The target was a DUF2147 domain-containing protein from Granulicella mallensis.

Target sequence: MRLLTATYLLLLTLNTSAHAATGVLGDWITPTQSVVRLYPCGSDVCAKIVKVSPTSPETTDLKNPDAGQHNRPLCGLDVGMGFQRIDANHLDGGHLYDPQSGRTYKGTITAEGDDLKLHGYIGISLLGRTEIWHRVSTVVACK

Starting nanobody sequence: DVQLQASGGGSVQAGGSLRLSCVASQNIFRFTPMGWYRQVPGSQRERVALIASDIIELAGSVEGRFTISRDNAKNSIYLQMNNLKPEDSAVYYCRALLRRPYWGQGTQVTVSS

Predicted starting complex, target first:
Amino acid sequence: MRLLTATYLLLLTLNTSAHAATGVLGDWITPTQSVVRLYPCGSDVCAKIVKVSPTSPETTDLKNPDAGQHNRPLCGLDVGMGFQRIDANHLDGGHLYDPQSGRTYKGTITAEGDDLKLHGYIGISLLGRTEIWHRVSTVVACK
Amino acid sequence: DVQLQASGGGSVQAGGSLRLSCVASQNIFRFTPMGWYRQVPGSQRERVALIASDIIELAGSVEGRFTISRDNAKNSIYLQMNNLKPEDSAVYYCRALLRRPYWGQGTQVTVSS
């Protein structure tokens, strides 16, 4: 009476496609060609520099208002924190630090296709600024 | 005063090729990320290609058929479009990826079956 137990090893290949990336998460090139990665950080979304602008005259955070921070590298610098996920395409309530000016902006982030719209302000929202970053495939982070 | 001029559109049959050009009036072009976009009537513009200094991106629908390139001496970017399909028919725009949107005028591409 039979029992050939052919153990069928089902190899589950996880097919992940990079072109299926949507929403706010992932890598975004700025107008100066730095790349910023938006990534989950607890229940929030955070932002870090993964490629320093090729036109940047500095590799450290020399414009920071805190002189004690001037030696920290731009590569890998956390520049955004506290962004609440409203949905996959909308972030609110976060802060974004711009190391080129040394300023920190409070604001919102909206993904629209391959555009990332950043609306930020200092203090009262009446003086808001808008910048657009553009989706790229995941880059190898700088060291 | 930056101006972008897109050219090279036209009518071709399916399987054909076209080369689009975009020239800037100023030399800032070599350090600015540039992109090609297309729009079919009634739809939003979609990105087809992006070029920066060491990053090239292509939309999945055109990968393997389209190539983006830059000639910094001529302040120009190009879109080489091979194996064209009727669904590639659109108005094509070049865009300077600056802090604010800055669009060139479009050039019509029509691919007949």
């Amino acid at each position: 009476m039979r029992l050939l137990t052919a153990t069928y090893l089902l190899l589950l290949t996880l097919n992940t496609s990079a072109h299926a990336a949507t929403g706010v998460l992932g890598d975004w090139i700025t107008p100066t060609q730095s790349v910023v990665r938006l990534y989950p950080c607890g229940s929030d979304v955070c932002a870090k520099i993964v490629k320093v602008s090729p036109t940047s005259p500095e590799t450290t955070d020399l414009k920071n208002p805190d002189a004690g921070q001037h030696n920290r590298p731009l590569c890998g610098l956390d520049v955004g924190m506290g962004f609440q996920r409203i949905d996959a395409n909308h972030l609110d309530g976060g802060h974004l630090y711009d190391p080129q000016s040394g300023r920190t902006y409070k604001g919102t982030i909206t993904a629209e296709g391959d555009d990332l719209k950043l609306h930020g302000y200092i203090g009262i929202s009446l003086l808001g600024r808008t910048e657009i970053w553009h989706r790229v495939s995941t880059v190898v982070a700088c060291k | 005063d930056v101006q972008l001029q897109a050219s090279g559109g036209g009518s071709v049959q399916a399987g054909g090729s076209l080369r689009l050009s975009c020239v800037a009036s100023q030399n800032i072009f070599r350090f600015t990320p540039m992109g090609w976009y297309r729009q079919v009537p009634g739809s939003q513009r979609e990105r087809v290609a992006l070029i920066a200094s060491d990053i090239i991106e292509l939309a999945g629908s055109v990968e393997g058929r389209f190539t983006i390139s830059r000639d910094n001496a001529k302040n120009s970017i190009y879109l080489q479009m091979n194996n064209l399909k009727p669904e590639d028919s659109a108005v094509y725009y070049c865009r300077a990826l600056l802090r604010r949107p800055y669009w060139g005028q479009g050039t019509q591409v029509t691919v007949s079956s």

Nothing here was measured; every structure and outcome was a computed prediction.

With A52P, the modelled complex seemed far more loosely bound than the starting design, which served as the first reference. Binder Ala52 (numbered sequentially along the chain) sat in CDR2 against target Gln33, whereas the proline variant could not be placed reliably on the target. Proline restricts the backbone and removes its amide hydrogen, so it may have distorted the loop.

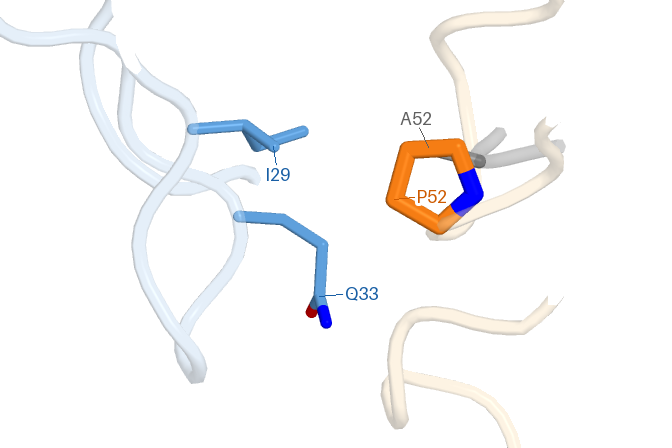
A52P beside target Ile29 and Gln33, with the old side chain in gray, the new one in orange and target residues in blue. The close-ups each come from a single predicted structure, whose polar contacts are dashed; only those that persist from model to model count as bonds in the text.

When L97Y was introduced, the verdict for predicted binding was impairment. In the binder's CDR3, both Leu97 and Tyr97 rested against target His134, and binder Phe31 even gained a contact with target Pro54. These contacts did not explain the decline, though the larger, more polar ring may have fitted less comfortably.

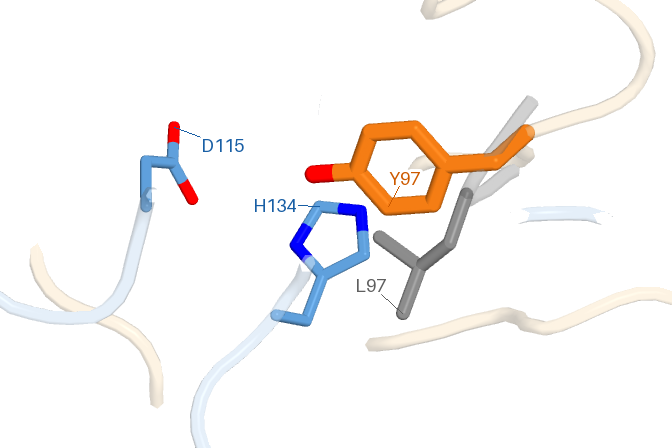
L97Y with target Asp115 and His134.

E57R on the binder sent predicted binding far below the reference. Glu57 in CDR2 had lain against target Val136 and Ser137, hydrogen-bonding to the serine's backbone and side chain. With arginine, no dependable binding arrangement emerged. A carboxylate accepts hydrogen bonds while arginine's side chain donates them, so the change probably removed an anchor.

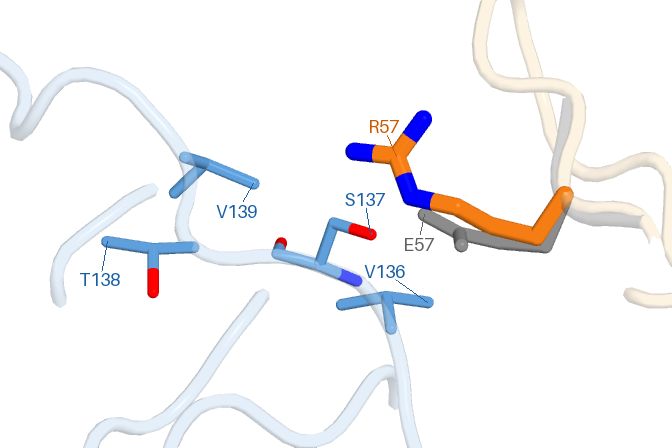
E57R laid onto the earlier design's pose, with target Val136, Ser137, Thr138 and Val139.

The S53T+D54N variant was predicted to bind more tightly and became the reference. In the binder's CDR2, Thr53 kept serine's backbone and side-chain hydrogen bonds to target Gln33 and added a backbone bond to target Lys51. Binder Asn54 lost aspartate's salt bridge to that lysine and found no lasting partner. Threonine's branched side chain may have steadied the loop, but this variant alone could not assign the credit.

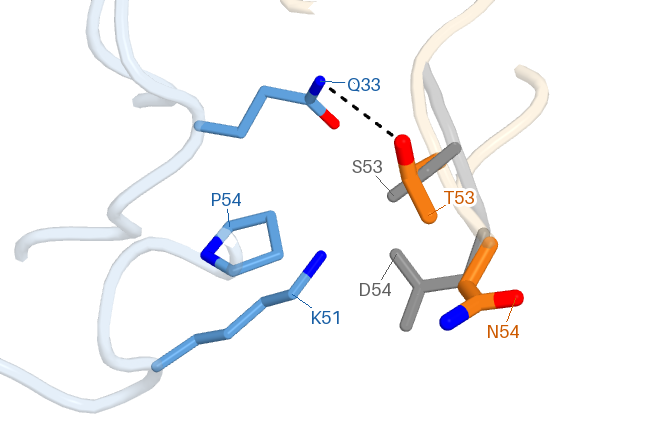
S53T+D54N with target Gln33, Lys51 and Pro54.

With P33L, the computed complex seemed more loosely bound. Binder Pro33 in CDR1 had nestled against target Pro31 and Gln33; leucine kept the glutamine contact but exchanged the proline for target Ile29. Binder Arg99 also stopped packing against target Pro31 and Glu131, suggesting that the bulkier side chain disturbed the neighbouring CDR3.

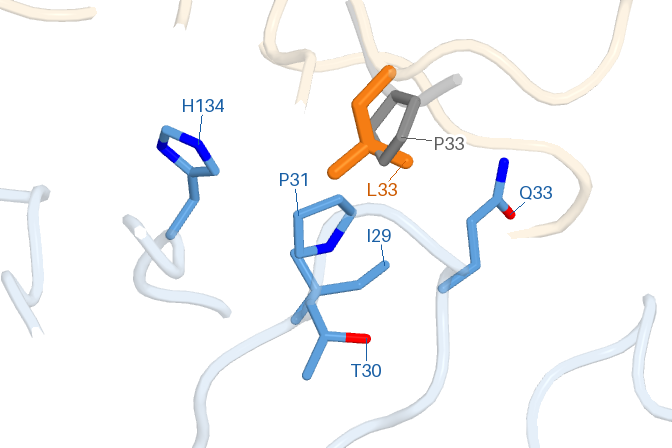
P33L with target Ile29, Pro31 and Gln33.

Introducing T32I left predicted binding about the same, and the reference kept threonine. Either side chain at this binder CDR1 position only grazed target Gln33. With so little contact, trading a hydroxyl for more hydrocarbon probably offered little to gain or lose.

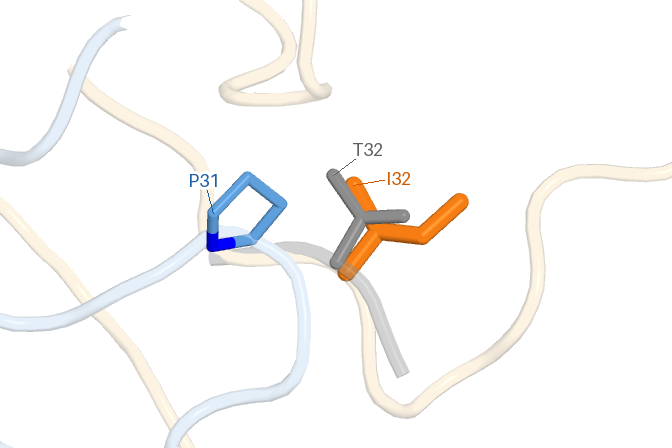
T32I near target Pro31.

N54D on the binder raised predicted binding and was carried forward. Restoring the CDR2 aspartate restored the salt bridge with target Lys51, and binder Ile55 now leaned against the same lysine. Asparagine and aspartate are nearly identical in size, so the negative charge was the likely benefit. The reference now differed from the start only by S53T.

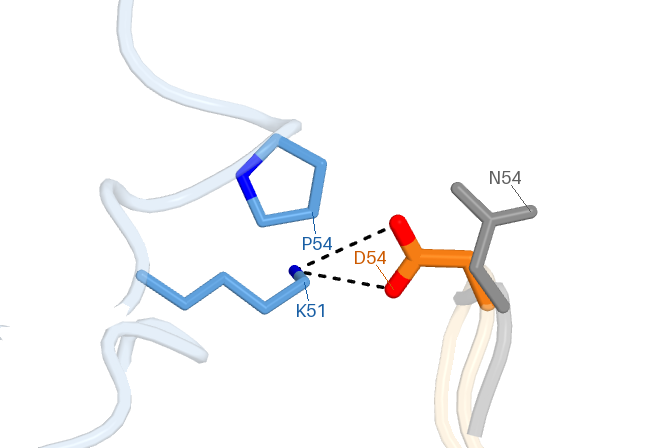
N54D with target Lys51 and Pro54.

Taken alone, L98A was expected to tighten binding, and this variant became the reference. Both leucine and alanine at this binder CDR3 position merely brushed target Pro31 and Ile132, so the contacts did not account for the gain. Shedding a large side chain that did little at the interface may have let the loop settle more easily.

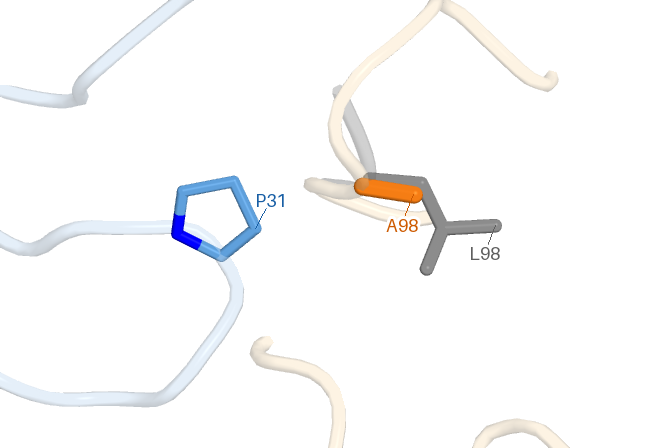
L98A near target Pro31.

With A52N+I55F, the modelled complex seemed much more loosely bound. In the binder's CDR2, Asn52 kept alanine's contact with target Gln33, added a hydrogen bond to it and reached target Ile29. Binder Phe55 lay against target Ile29 and Val136, whereas isoleucine had touched target Lys51. Elsewhere, binder Phe31 left target Thr55, and framework Arg47 of the binder lost its salt bridge to target Asp114. The added bulk may have bought local contacts at the expense of the wider fit, though neither change could be singled out.

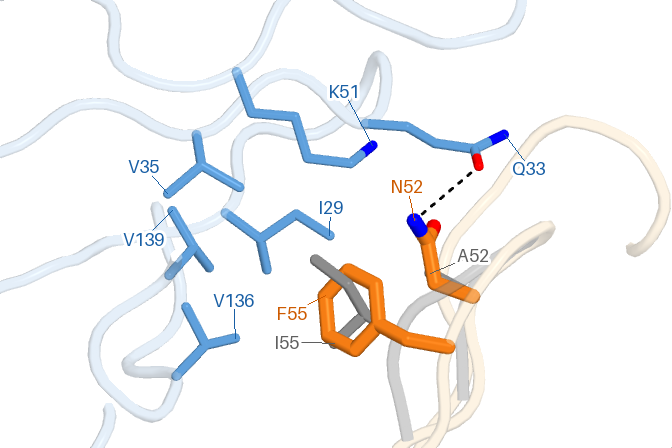
A52N+I55F with target Ile29, Gln33, Lys51 and Val136.

When E57N+R95N was introduced, the prediction was severe impairment. Binder Asn57 retained a hydrogen bond to target Ser137 but lost glutamate's packing and its bond to the target backbone. In CDR3, binder Asn95 had no stable partner, whereas arginine had formed a salt bridge with target Asp115. Binder Leu50 gained contact with target Val136, while binder Ala52 left target Gln33. Both replacements were shorter and neutral, so lost reach and lost charge may each have mattered.

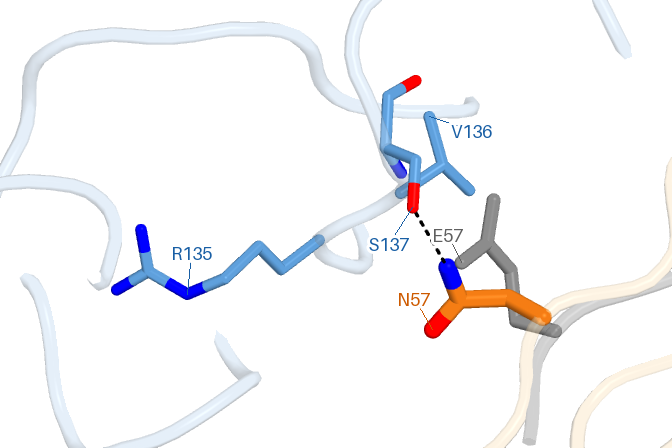
E57N with target Arg135, Val136 and Ser137.

F31W on the binder left computed binding roughly level with the reference and was not kept. Like phenylalanine, tryptophan at this CDR1 position rested on target Thr55 and made a backbone hydrogen bond to target Gln33. The site apparently accepted either aromatic ring without rewarding the larger one.

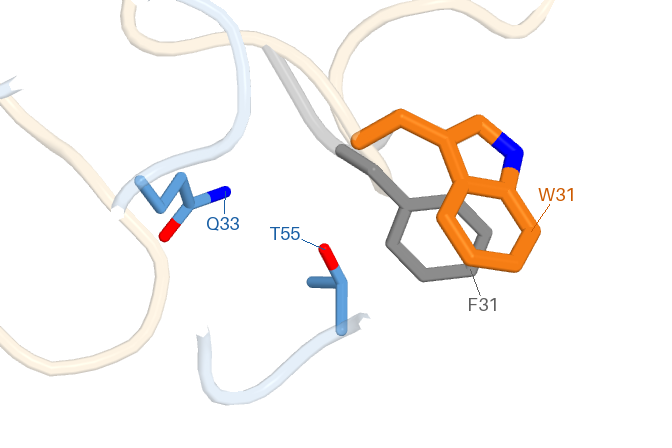
F31W with target Gln33 and Thr55.

The D54G+I55L variant was predicted to bind less tightly than the reference. In the binder's CDR2, Gly54 gave up the salt bridge to target Lys51 and the contact with target Pro54, while Leu55 touched target Val136 instead of the lysine. Binder Thr53 regained a backbone hydrogen bond to target Lys51, apparently without making up the loss. This agreed with the earlier benefit of aspartate, although the leucine or glycine's flexibility could also have contributed.

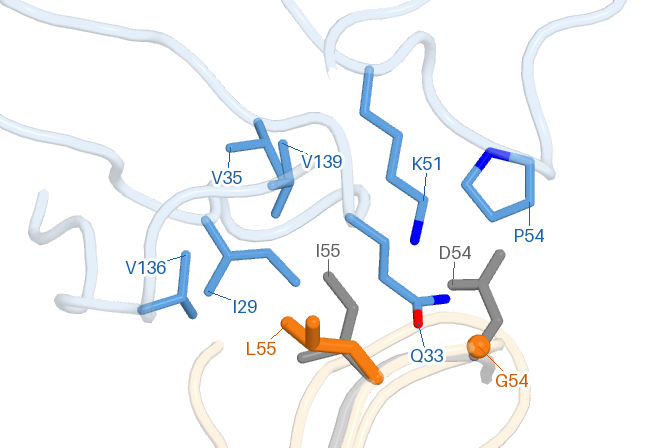
D54G+I55L with target Lys51, Pro54 and Val136.

With L50F, the modelled complex seemed more loosely bound. Binder Leu50 in CDR2 had sat at the edge of contact with target Ile29, His134, Arg135 and Val136. Phenylalanine pressed against target Ile29, but binder Pro33 lost its own contact with that residue. The ring may therefore have displaced an existing interaction in making a new one.

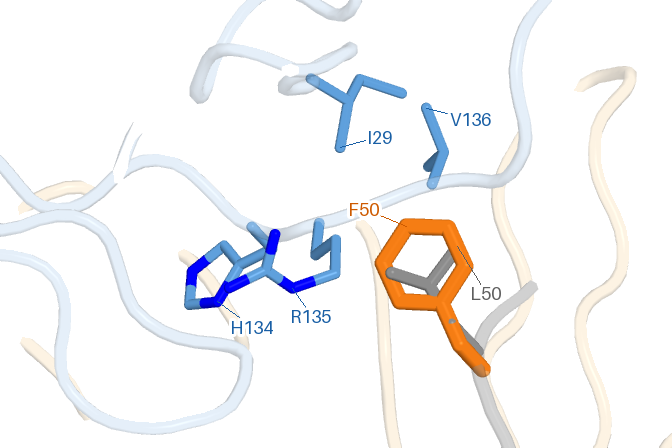
L50F with target Ile29, His134, Arg135 and Val136.

Introducing P33A+L50Y impaired predicted binding, and the binder shifted on the target. Binder Ala33 touched target His134 in place of proline's partners, target Ile29, Pro31 and Gln33, while binder Tyr50 met target His134 and Val136. Binder Thr32 picked up target Ile29 and Pro31 and a backbone hydrogen bond to target Gln33. However, binder Phe31 lost its hold on target Gln33 and Thr55, and binder Ala52 also left the glutamine. The new arrangement seemed a poor substitute, but the share of each change was unclear.

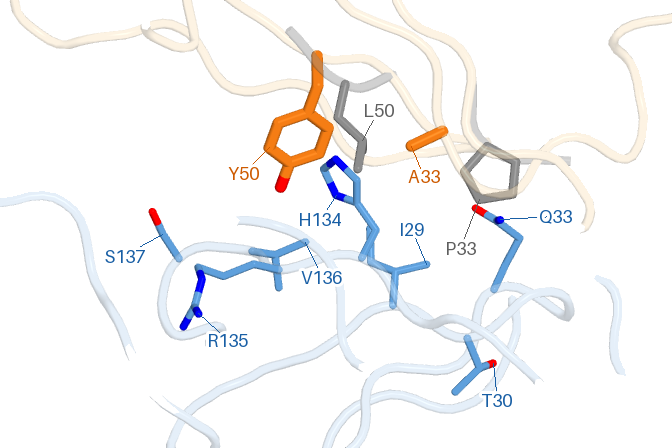
P33A+L50Y with target Ile29, Gln33, His134 and Val136.

R95Y on the binder brought predicted binding sharply down. Tyrosine in CDR3 exchanged arginine's salt bridge to target Asp115 for packing and a hydrogen bond with target His134. Binder Tyr37 gained hydrogen bonds to both of those residues, and binder Leu97 replaced binder Arg99 against target Pro31. That these gains did not compensate suggested an important role for the charge pair, which had also been lost in E57N+R95N.

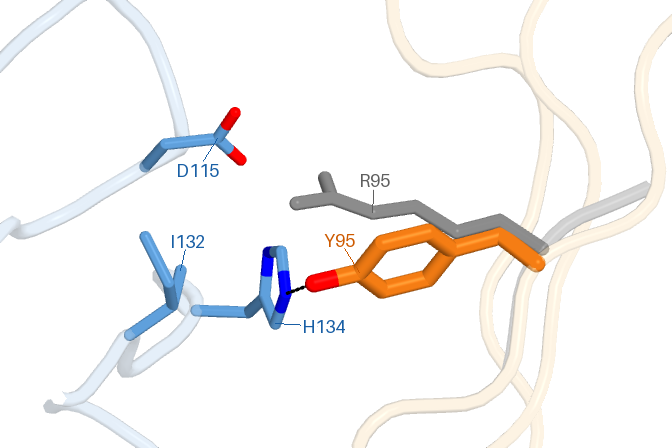
R95Y with target Asp115, Ile132 and His134.

Taken alone, T53S was expected to loosen binding. Serine in the binder's CDR2 preserved the hydrogen bonds to target Gln33 but lost threonine's contact with target Pro54, and binder Pro33 slipped away from target Ile29. This reversal isolated threonine's extra methyl group, which probably helped through packing and by holding the loop in place.

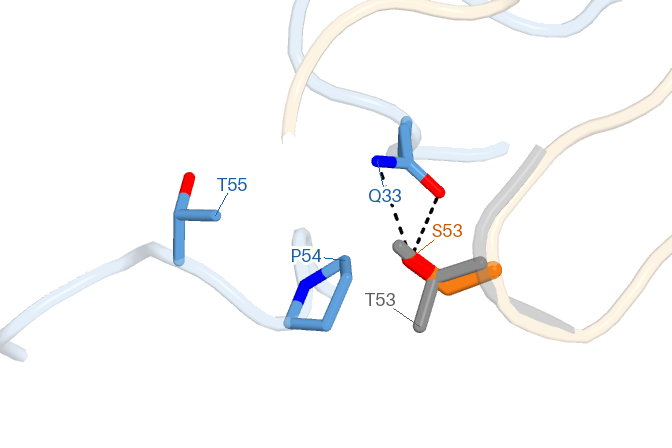
T53S with target Gln33, Pro54 and Thr55.

With L50K, the complex was predicted to be far more loosely bound. Binder Leu50 had made only glancing contacts, yet the lysine variant yielded no trustworthy placement. A plausible cause was the cost of burying a charge near the hydrophobic target residues Ile29 and Val136.

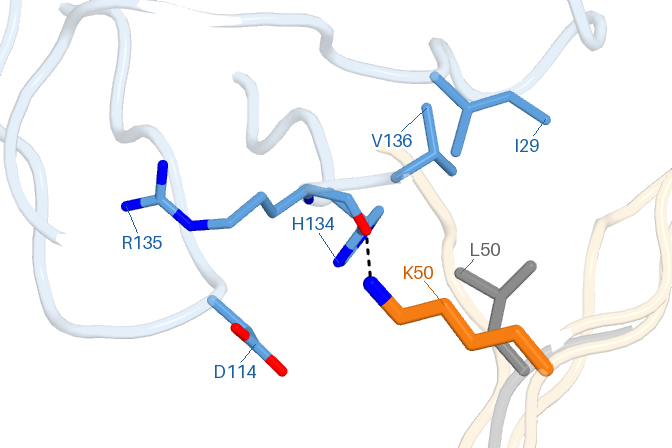
L50K with target Ile29, Asp114, His134, Arg135 and Val136.

When R99D+P101F was introduced, the computed verdict was a large impairment. In CDR3, binder Arg99 had lain against target Pro31 and Glu131 and formed a salt bridge with the latter. Aspartate replaced all this with a salt bridge to target Arg129. Binder Pro101 had skimmed target Ile132, while phenylalanine made no persistent contact. The loss of arginine's interactions, of proline's rigidity, or of both may have been responsible.

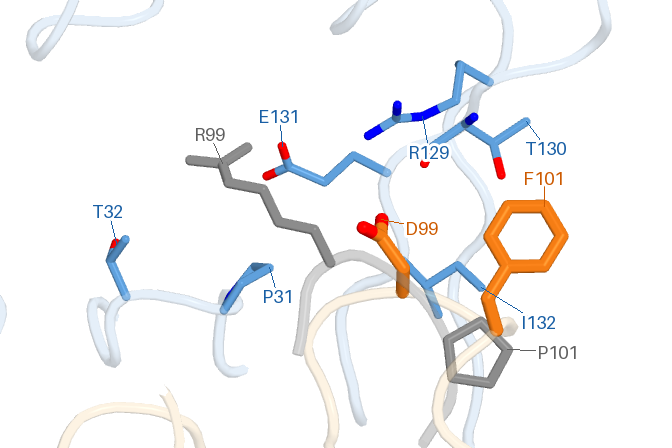
R99D+P101F with target Pro31, Arg129, Glu131 and Ile132.

The best design overall carried S53T+L98A. It was predicted to bind far better than the start, and its interface was modelled with confidence.

Final sequence: DVQLQASGGGSVQAGGSLRLSCVASQNIFRFTPMGWYRQVPGSQRERVALIATDIIELAGSVEGRFTISRDNAKNSIYLQMNNLKPEDSAVYYCRALARRPYWGQGTQVTVSS

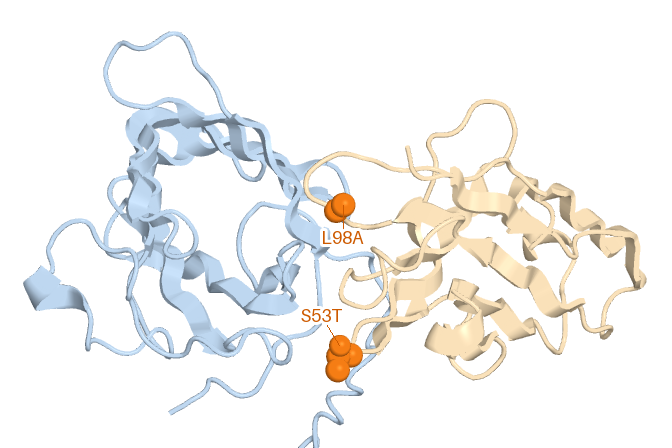
The whole final complex, with the target in pale blue, the binder in pale orange and the side chains changed by S53T+L98A as orange spheres.

For this target, the predictions favored a binder with well-matched charges. Binder Asp54 paired with target Lys51 and binder Arg95 with target Asp115, each supported by a single change. Binder Arg47 paired with target Asp114 and binder Arg99 with target Glu131, though neither was tested alone. At binder position 57, glutamate seemed to supply the reach and hydrogen-bond acceptors that suited target Ser137.

Around target Gln33, the predictions favored compact binder residues: proline at 33, alanine at 52 and threonine over serine at 53. Elsewhere on the binder, either phenylalanine or tryptophan served at 31, and either threonine or isoleucine at 32. Leucine was preferred at 50 and 97, and alanine at 98, while Ile55 added packing against target Lys51.

The changes to avoid in the binder, by these predictions, were proline at 52, positive charge at 50 or 57, extra bulk at 33, 50 or 97, and removal of the established salt bridges. Several variants gained contacts and still fared worse, so preserving the existing fit appeared to matter more than touching additional target residues.